# Sequence changes in an antibody Fv against Wag31

The target is the cell wall synthesis protein Wag31, from Mycobacteriaceae.

Target sequence: MTAEDVRSTEFSKPPLGKRGYDKKSVDDFLALVARRLDGRGHLGPDDVRTIVFPKPPMFQRGYDEDEVDRLLDAVVATLER

Starting Fv, with heavy and light chains each numbered sequentially: VH: QVQLVQSGAEVKKPGASVKVSCKAFGYTFTDHFIHWVRQAPGQGLEWVGWINPKSGETNYAQKFQGRVTMTRDTSISTAYMELSRLRSDDTAVYYCARLVIYSFALGIWGQGTMVTVSS VL: DIQMTQSPSSVSASVGDRVTIACRASESIYKYLNWYQQRPGKAPQLLIYANSNLQSGVPSRFSGSGSGTDFTLTINSLQPEDFATYYCQQSFSTPVTFGGGTKLEIK

Structure prediction before any mutation:
Amino acid sequence: MTAEDVRSTEFSKPPLGKRGYDKKSVDDFLALVARRLDGRGHLGPDDVRTIVFPKPPMFQRGYDEDEVDRLLDAVVATLER
Amino acid sequence: QVQLVQSGAEVKKPGASVKVSCKAFGYTFTDHFIHWVRQAPGQGLEWVGWINPKSGETNYAQKFQGRVTMTRDTSISTAYMELSRLRSDDTAVYYCARLVIYSFALGIWGQGTMVTVSS
Amino acid sequence: DIQMTQSPSSVSASVGDRVTIACRASESIYKYLNWYQQRPGKAPQLLIYANSNLQSGVPSRFSGSGSGTDFTLTINSLQPEDFATYYCQQSFSTPVTFGGGTKLEIK
């Protein structure tokens, strides 16, 4: 998993009936992840493991939670190598 | 309850080395990076580097590359910073600090260790 | 490296005043800007993390705003205990860098 892989990842909208993760919160965190993967950050694998994203604002749809979670799992695996 | 306790003040001559310790209490030591930050008398804050206590991985500011070594002993929950080839402009208070999860900020600081380098 | 420019370097103010302190990053740091308070002879203490979030136990008269490159710490209704030095710090990229500090003095 590289910083470019993270920057180029697009997420689907969540399934009907789910709100997903707030887009700005995920985007901000993934920018930090990308910096760490470029060797210029201080994010540890436990920081990634424990991050909690808020729900998006009312009547807005966020990012699909499972897709975001899978990306973050791959990031953790990369940081632990 | 969460705290970082540092070793006592040091007085050194130019060319010597100093090793400062930082003992962690009240949390799982290996779960959080330890950062080192220094402050010369009357001056601002300057980042020295970080260590990941779980892996031993380090990252140093370029200014200290080649002179600083950060280590840890996980059995006693203690981080160390050693600075070699000391010169007078290394005179500073050296702090260890821990990130707070979710803040990505230095939320827990040691009390500081004064290192004085003088002839 | 990301340079943090903090202004002013010092400010004189009276109890009850509103004070603002500015911090500018040389490139975008998103929301990853923190503010610290340091009293003489003490370690820095975290006030505000990730731009606008108050650390536990910090009075609500402190607030942070901004994004990207331009950030502001605001102290509403200044109290006697607020006379200290304040630092901004970016936590986006290594090397981690601090602003030069703002000394807040009583008028």

All structures and binding outcomes here are computed predictions, not laboratory measurements.

## 1. Light K31->Y

Is light K31->Y a gain, a loss or neutral for binding?

Prediction: A loss, so the starting design remains the reference. In CDR-L1, either side chain rests against target D28. Tyrosine gives up the positive charge, which probably suits that acidic neighbor.

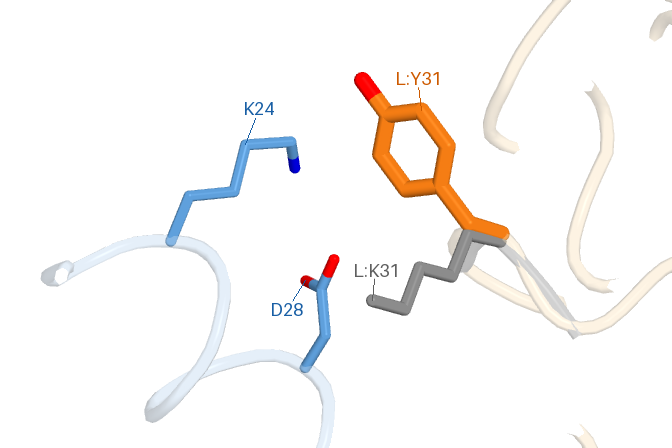
Light K31->Y, with the old side chain gray, the new one orange, and target K24 and D28 blue. These views use one predicted model apiece and draw its polar contacts as dashes; the text goes by what most predictions agree on, which may be fewer bonds.

## 2. Heavy D31->S

Would heavy D31->S be a step backward for this binder?

Prediction: No, a step forward, and this variant becomes the reference. The CDR-H1 aspartate sits near target D46, another negative charge, whereas neutral serine only grazes it. Relief from repulsion plausibly outweighs the contact that heavy Y102 loses with target T50.

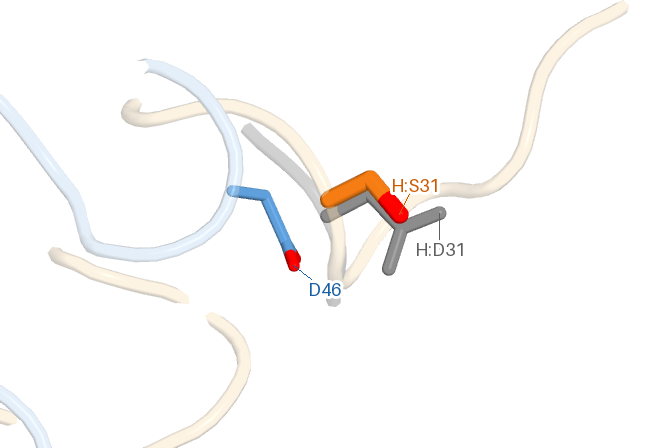
Heavy D31->S beside target D46.

## 3. Heavy W50->Q

How does heavy W50->Q alter the interaction with the target?

Prediction: It is greatly diminished. Glutamine keeps this CDR-H2 position's hydrogen bond to the target G41 backbone but loses tryptophan's packing against target H42. Heavy F33 also parts from target L43 and G44, although heavy Y102 regains target T50. The broad ring seems to supply what the hydrogen bond alone cannot.

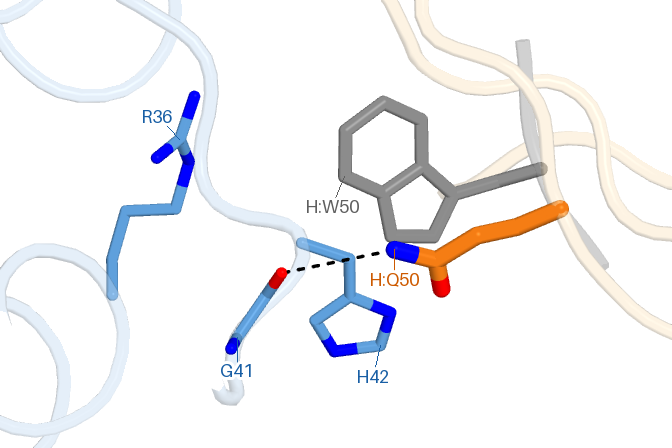
Heavy W50->Q with target R36, G41 and H42.

## 4. Heavy F33->I

Is heavy F33->I likely to improve, impair or maintain binding?

Prediction: Likely to impair it severely. The CDR-H1 phenylalanine lies against target H42, L43 and G44, while isoleucine merely brushes H42 and G44. Both are hydrophobic, so the ring's reach and flat shape probably matter.

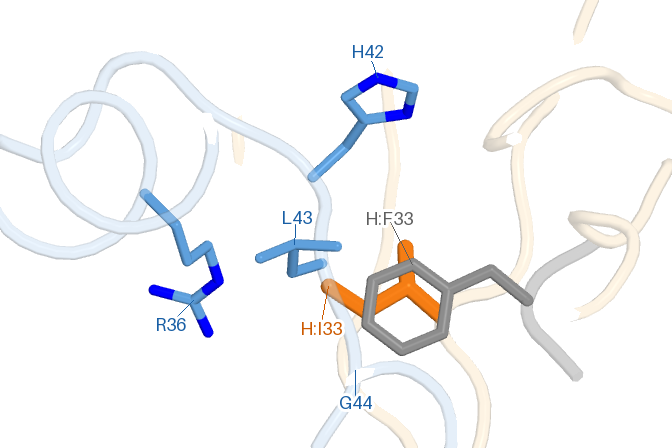
Heavy F33->I with target H42, L43 and G44.

## 5. Heavy F33->V

What is the call on heavy F33->V: keep, cut or indifferent?

Prediction: Cut; binding worsens sharply. The variant cannot be placed reliably on the target, so its contacts are unknown. Valine is smaller than isoleucine and presumably also fails to cover target H42, L43 and G44.

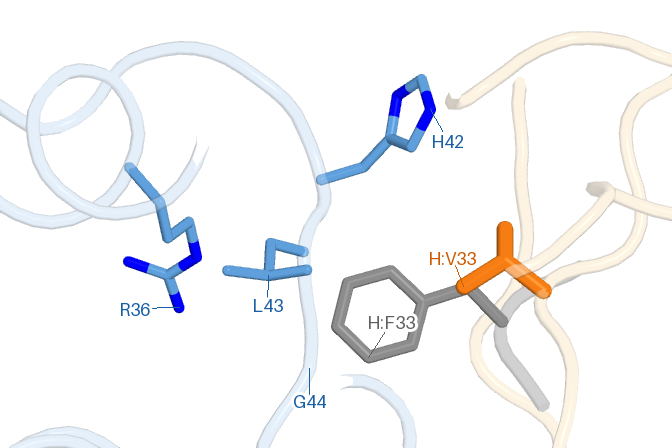
Heavy F33->V near target R36, H42, L43 and G44.

## 6. Heavy W50->K

Does heavy W50->K count as a gain, a loss or neutral?

Prediction: A large loss, with no dependable bound structure. Tryptophan bonds to the target G41 backbone and leans on target H42. Lysine, like glutamine, lacks the aromatic face that this spot appears to need.

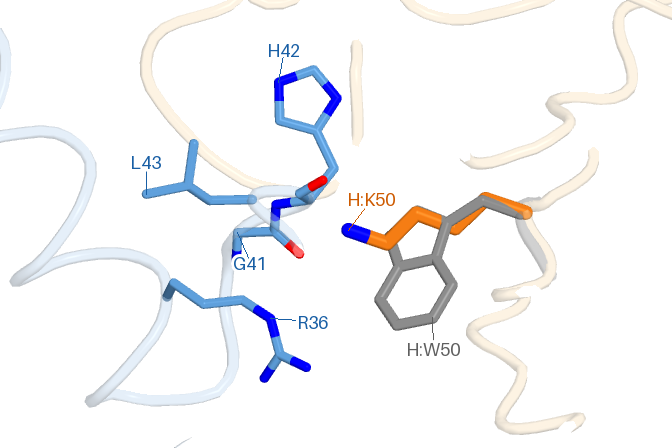
Heavy W50->K overlaid on the earlier design's pose, with target R36, G41 and H42.

## 7. Heavy F104->I

Would heavy F104->I move this binder forward or backward?

Prediction: Forward, and the change joins heavy S31 in the reference. The CDR-H3 phenylalanine contacts target F29, L32, L43, D47 and I51, while isoleucine makes no consistent contact in this model. However, heavy Y102 regains target T50, and heavy S103 adds a backbone hydrogen bond to target H42 and packing against target L43. The smaller side chain may let the rest of the loop settle better.

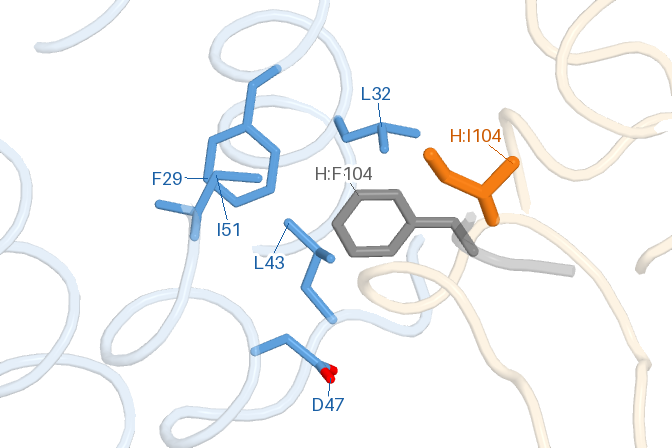
Heavy F104->I among target F29, L32, L43, D47 and I51.

## 8. Light N51->A

What does light N51->A do to the interaction?

Prediction: It leaves it essentially unaltered, and the reference keeps asparagine. Neither residue at this CDR-L2 position steadily touches the target, which probably explains the tolerance.

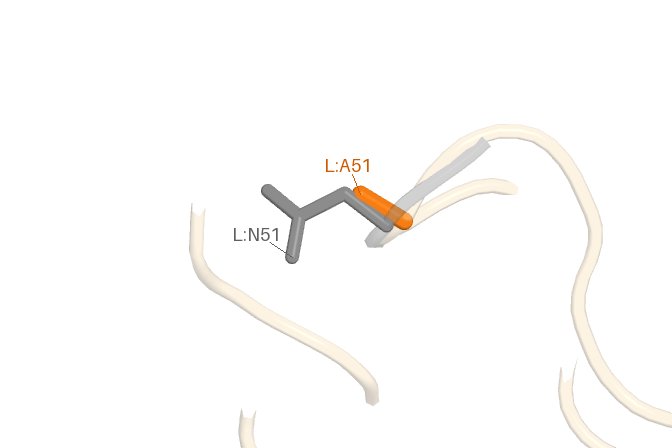
Light N51->A, with no target residue near enough to draw.

## 9. Light S93->R

Should light S93->R be expected to improve, impair or maintain binding?

Prediction: It likely impairs binding greatly. The CDR-L3 serine nestles against target R35, hydrogen bonding to it and to the target R40 backbone. The variant's placement is uncertain, but a long, positive side chain beside these arginines could cause both crowding and repulsion.

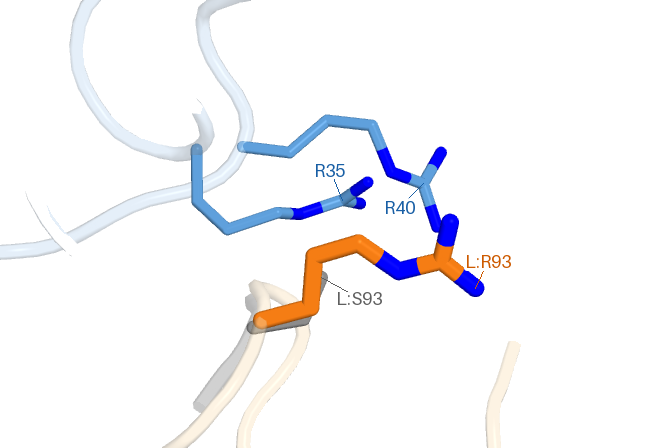
Light S93->R overlaid on the earlier design's pose, with target R35 and R40.

## 10. Light Y32->R

Keep, cut or indifferent: where does light Y32->R fall?

Prediction: Cut; binding is far worse. The CDR-L1 tyrosine hydrogen bonds to the backbone of target D28 and F29 and lies against D28 and L32 on that helix. Arginine yields no trustworthy complex, suggesting that a charge opposite to target D28 cannot replace the ring's fit.

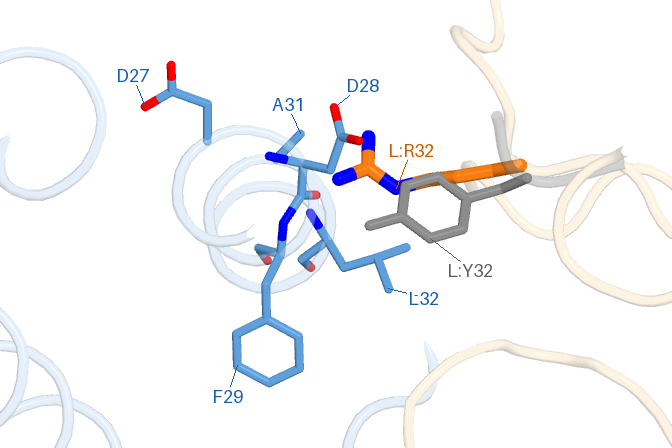
Light Y32->R overlaid on the earlier design's pose, with target D28, F29 and L32.

## 11. Light T94->Y

Which label fits light T94->Y: gain, loss or neutral?

Prediction: Loss, by a wide margin. In CDR-L3, threonine fits against the target loop at R40 and G41, with hydrogen bonding to the R40 backbone. No clear binding arrangement emerges for tyrosine, which may be too bulky for so close an approach.

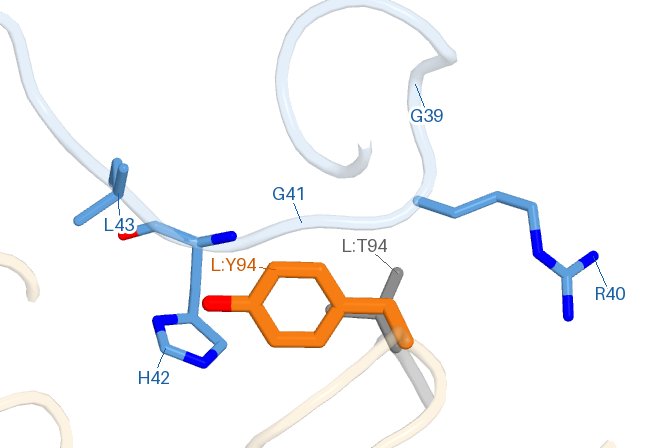
Light T94->Y overlaid on the earlier design's pose, with target G39 through L43.

## 12. Light Y30->F

Would light Y30->F set this binder back?

Prediction: No, it is more like standing still, and tyrosine stays. Either ring in CDR-L1 meets target A31, so the hydroxyl appears to add little.

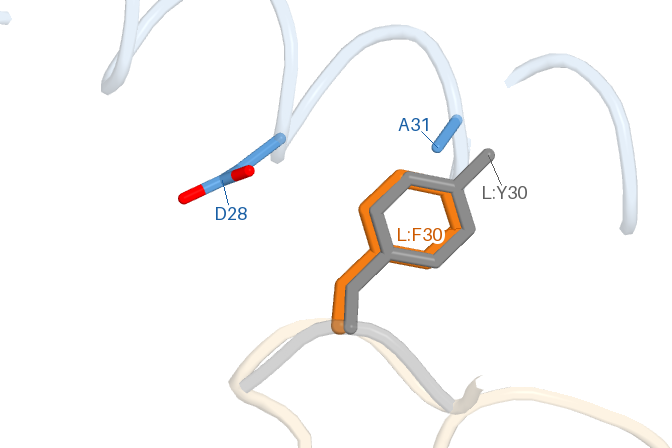
Light Y30->F beside target D28 and A31.

## 13. Light Y32->H

How does the interaction respond to light Y32->H?

Prediction: It is much diminished. Histidine retains the packing against target D28 and L32 and the bond to the D28 backbone, but loses the bond to target F29. Heavy S103 also lets go of target H42, L43 and D47, while heavy I101 gains target T50 and heavy I104 gains target L43 and D47. The shorter ring may unsettle the wider interface.

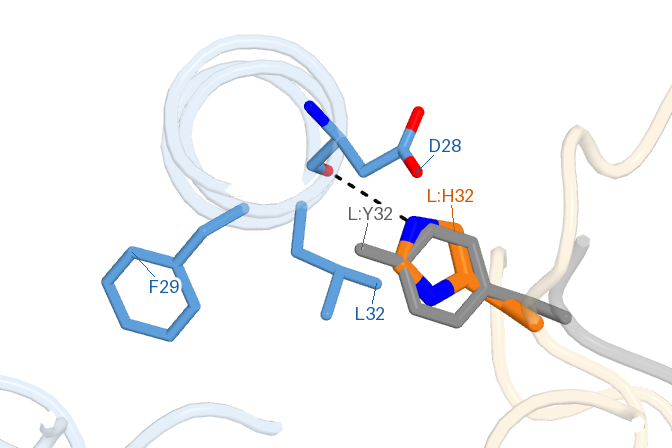
Light Y32->H with target D28, F29 and L32.

## 14. Light Y32->Q

Does light Y32->Q improve, impair or maintain binding?

Prediction: It likely impairs it badly, and no reliable complex is obtained. Glutamine can form hydrogen bonds, as arginine and histidine can, yet none of them seems to match tyrosine's ring and hydroxyl against the target helix.

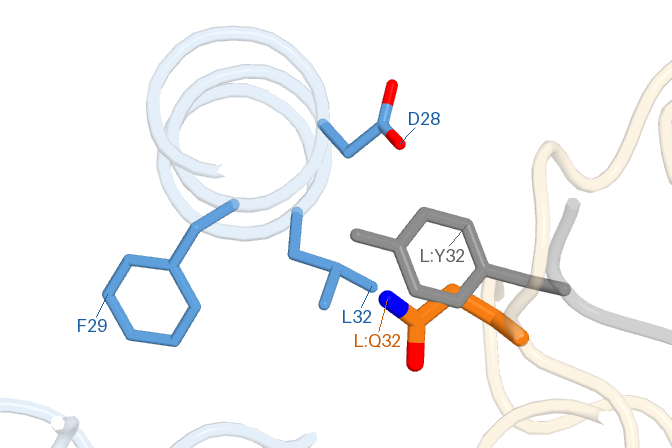
Light Y32->Q near target D28, F29 and L32.

## 15. Heavy E57->M

Is the verdict on heavy E57->M keep, cut or indifferent?

Prediction: Cut; binding drops steeply. The CDR-H2 glutamate forms a salt bridge with target R36, which uncharged methionine hardly reaches. A hydrogen bond from heavy S31 to target D46, present in the reference, also disappears. The missing charge pair is the likeliest cause.

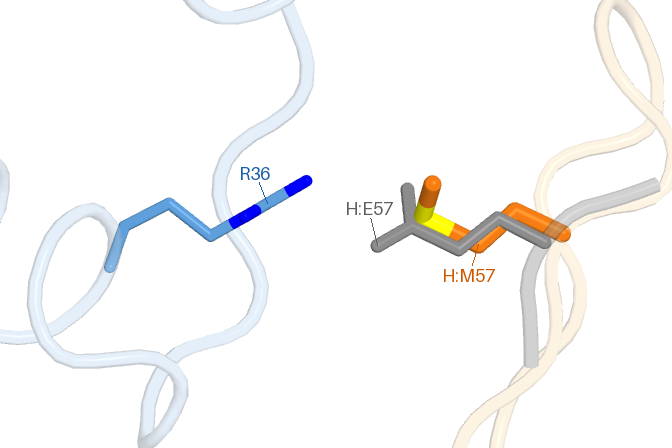
Heavy E57->M beside target R36.

## 16. Heavy S103->N

For binding, is heavy S103->N a gain, a loss or neutral?

Prediction: A loss. Asparagine preserves this CDR-H3 serine's backbone hydrogen bond to target H42, its contact with target L43 and its bond to target D47, and adds packing against D47. These contacts do not explain the decline.

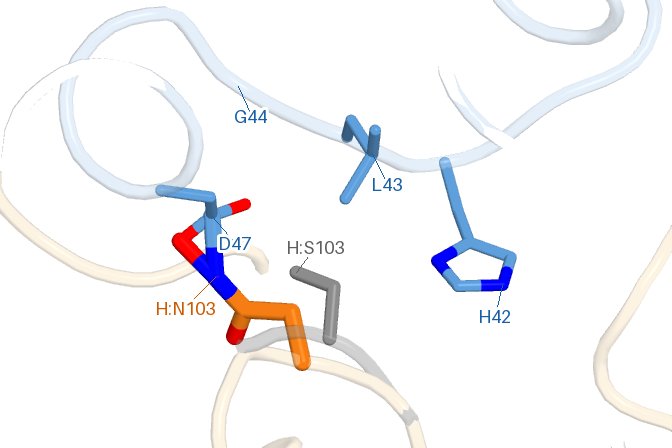
Heavy S103->N with target H42, L43, G44 and D47.

## 17. Light V96->L

Would light V96->L be a step forward or a step back?

Prediction: A step forward, making this variant the reference. Valine in CDR-L3 only skims target H42, whereas the longer leucine sits against it. Heavy N59 gains a hydrogen bond to the target G39 backbone, and heavy I104 meets target L43. In exchange, heavy Y102 loses target I51, and heavy S103 loses target H42 and L43. Fuller packing around the histidine plausibly tips the balance.

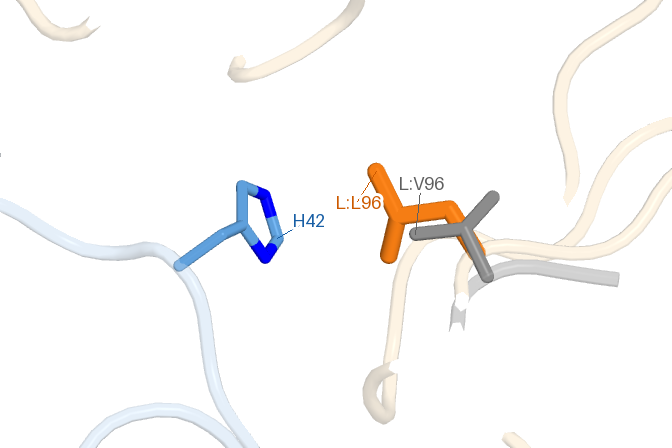
Light V96->L beside target H42.

## 18. Light Y30->W

What effect does light Y30->W have on the interaction?

Prediction: It stays about the same, so the reference stands. Tryptophan keeps the contact with target A31 and extends to target D28, with no evident benefit. This position seems indifferent among the aromatic rings tried.

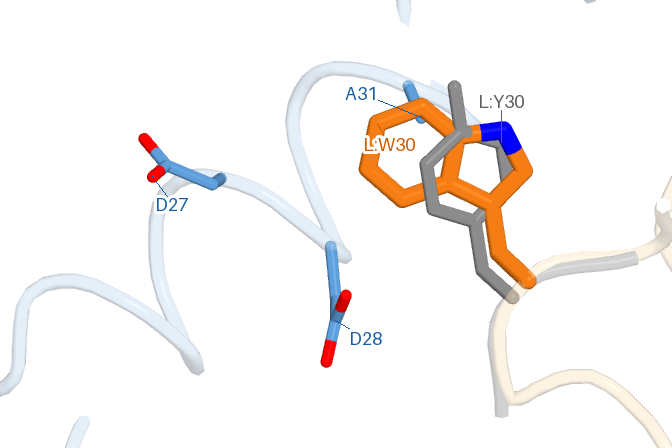
Light Y30->W with target D27, D28 and A31.

## Which design comes out best?

The last reference, carrying heavy D31->S/F104->I and light V96->L, is predicted to bind far better than the start, and its interface is modelled with confidence.

Final sequence: VH: QVQLVQSGAEVKKPGASVKVSCKAFGYTFTSHFIHWVRQAPGQGLEWVGWINPKSGETNYAQKFQGRVTMTRDTSISTAYMELSRLRSDDTAVYYCARLVIYSIALGIWGQGTMVTVSS VL: DIQMTQSPSSVSASVGDRVTIACRASESIYKYLNWYQQRPGKAPQLLIYANSNLQSGVPSRFSGSGSGTDFTLTINSLQPEDFATYYCQQSFSTPLTFGGGTKLEIK

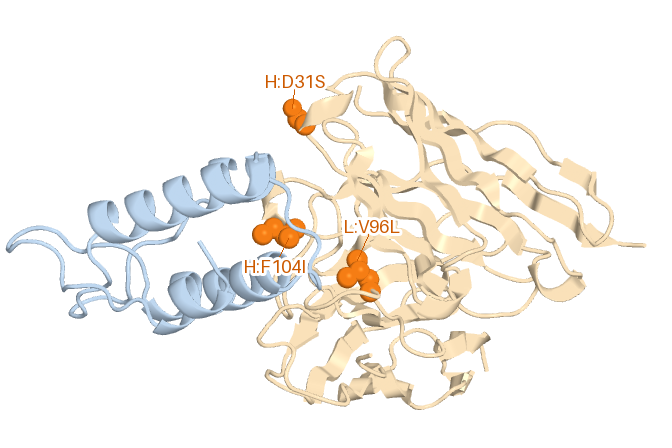
The final complex, with the target pale blue, the binder pale orange and side chains that differ from the start as orange spheres.

## What does this target want from a binder?

The predictions favor enclosing target H42 with aromatic heavy F33 and W50, supported by heavy H35, heavy L99 and a leucine at light 96. Along the target helix, they favor tyrosine at light 32 for its packing and backbone bonds, and lysine over tyrosine at light 31. Isoleucine is preferred to phenylalanine at heavy 104, and in the final model it reaches the hydrophobic target residues F29, L32 and L43.

They also favor compatible charges, with acidic heavy E57 facing target R36 and neutral heavy S31 near target D46. Small polar residues fare better than the larger ones tried at light 93, light 94 and heavy 103. Light 30 accepts other aromatics, and light 51 accepts alanine.

For predicted binding, the changes to avoid are replacing the aromatics at heavy 33, heavy 50 or light 32, breaking the salt bridge to target R36, and adding bulk beside target R40.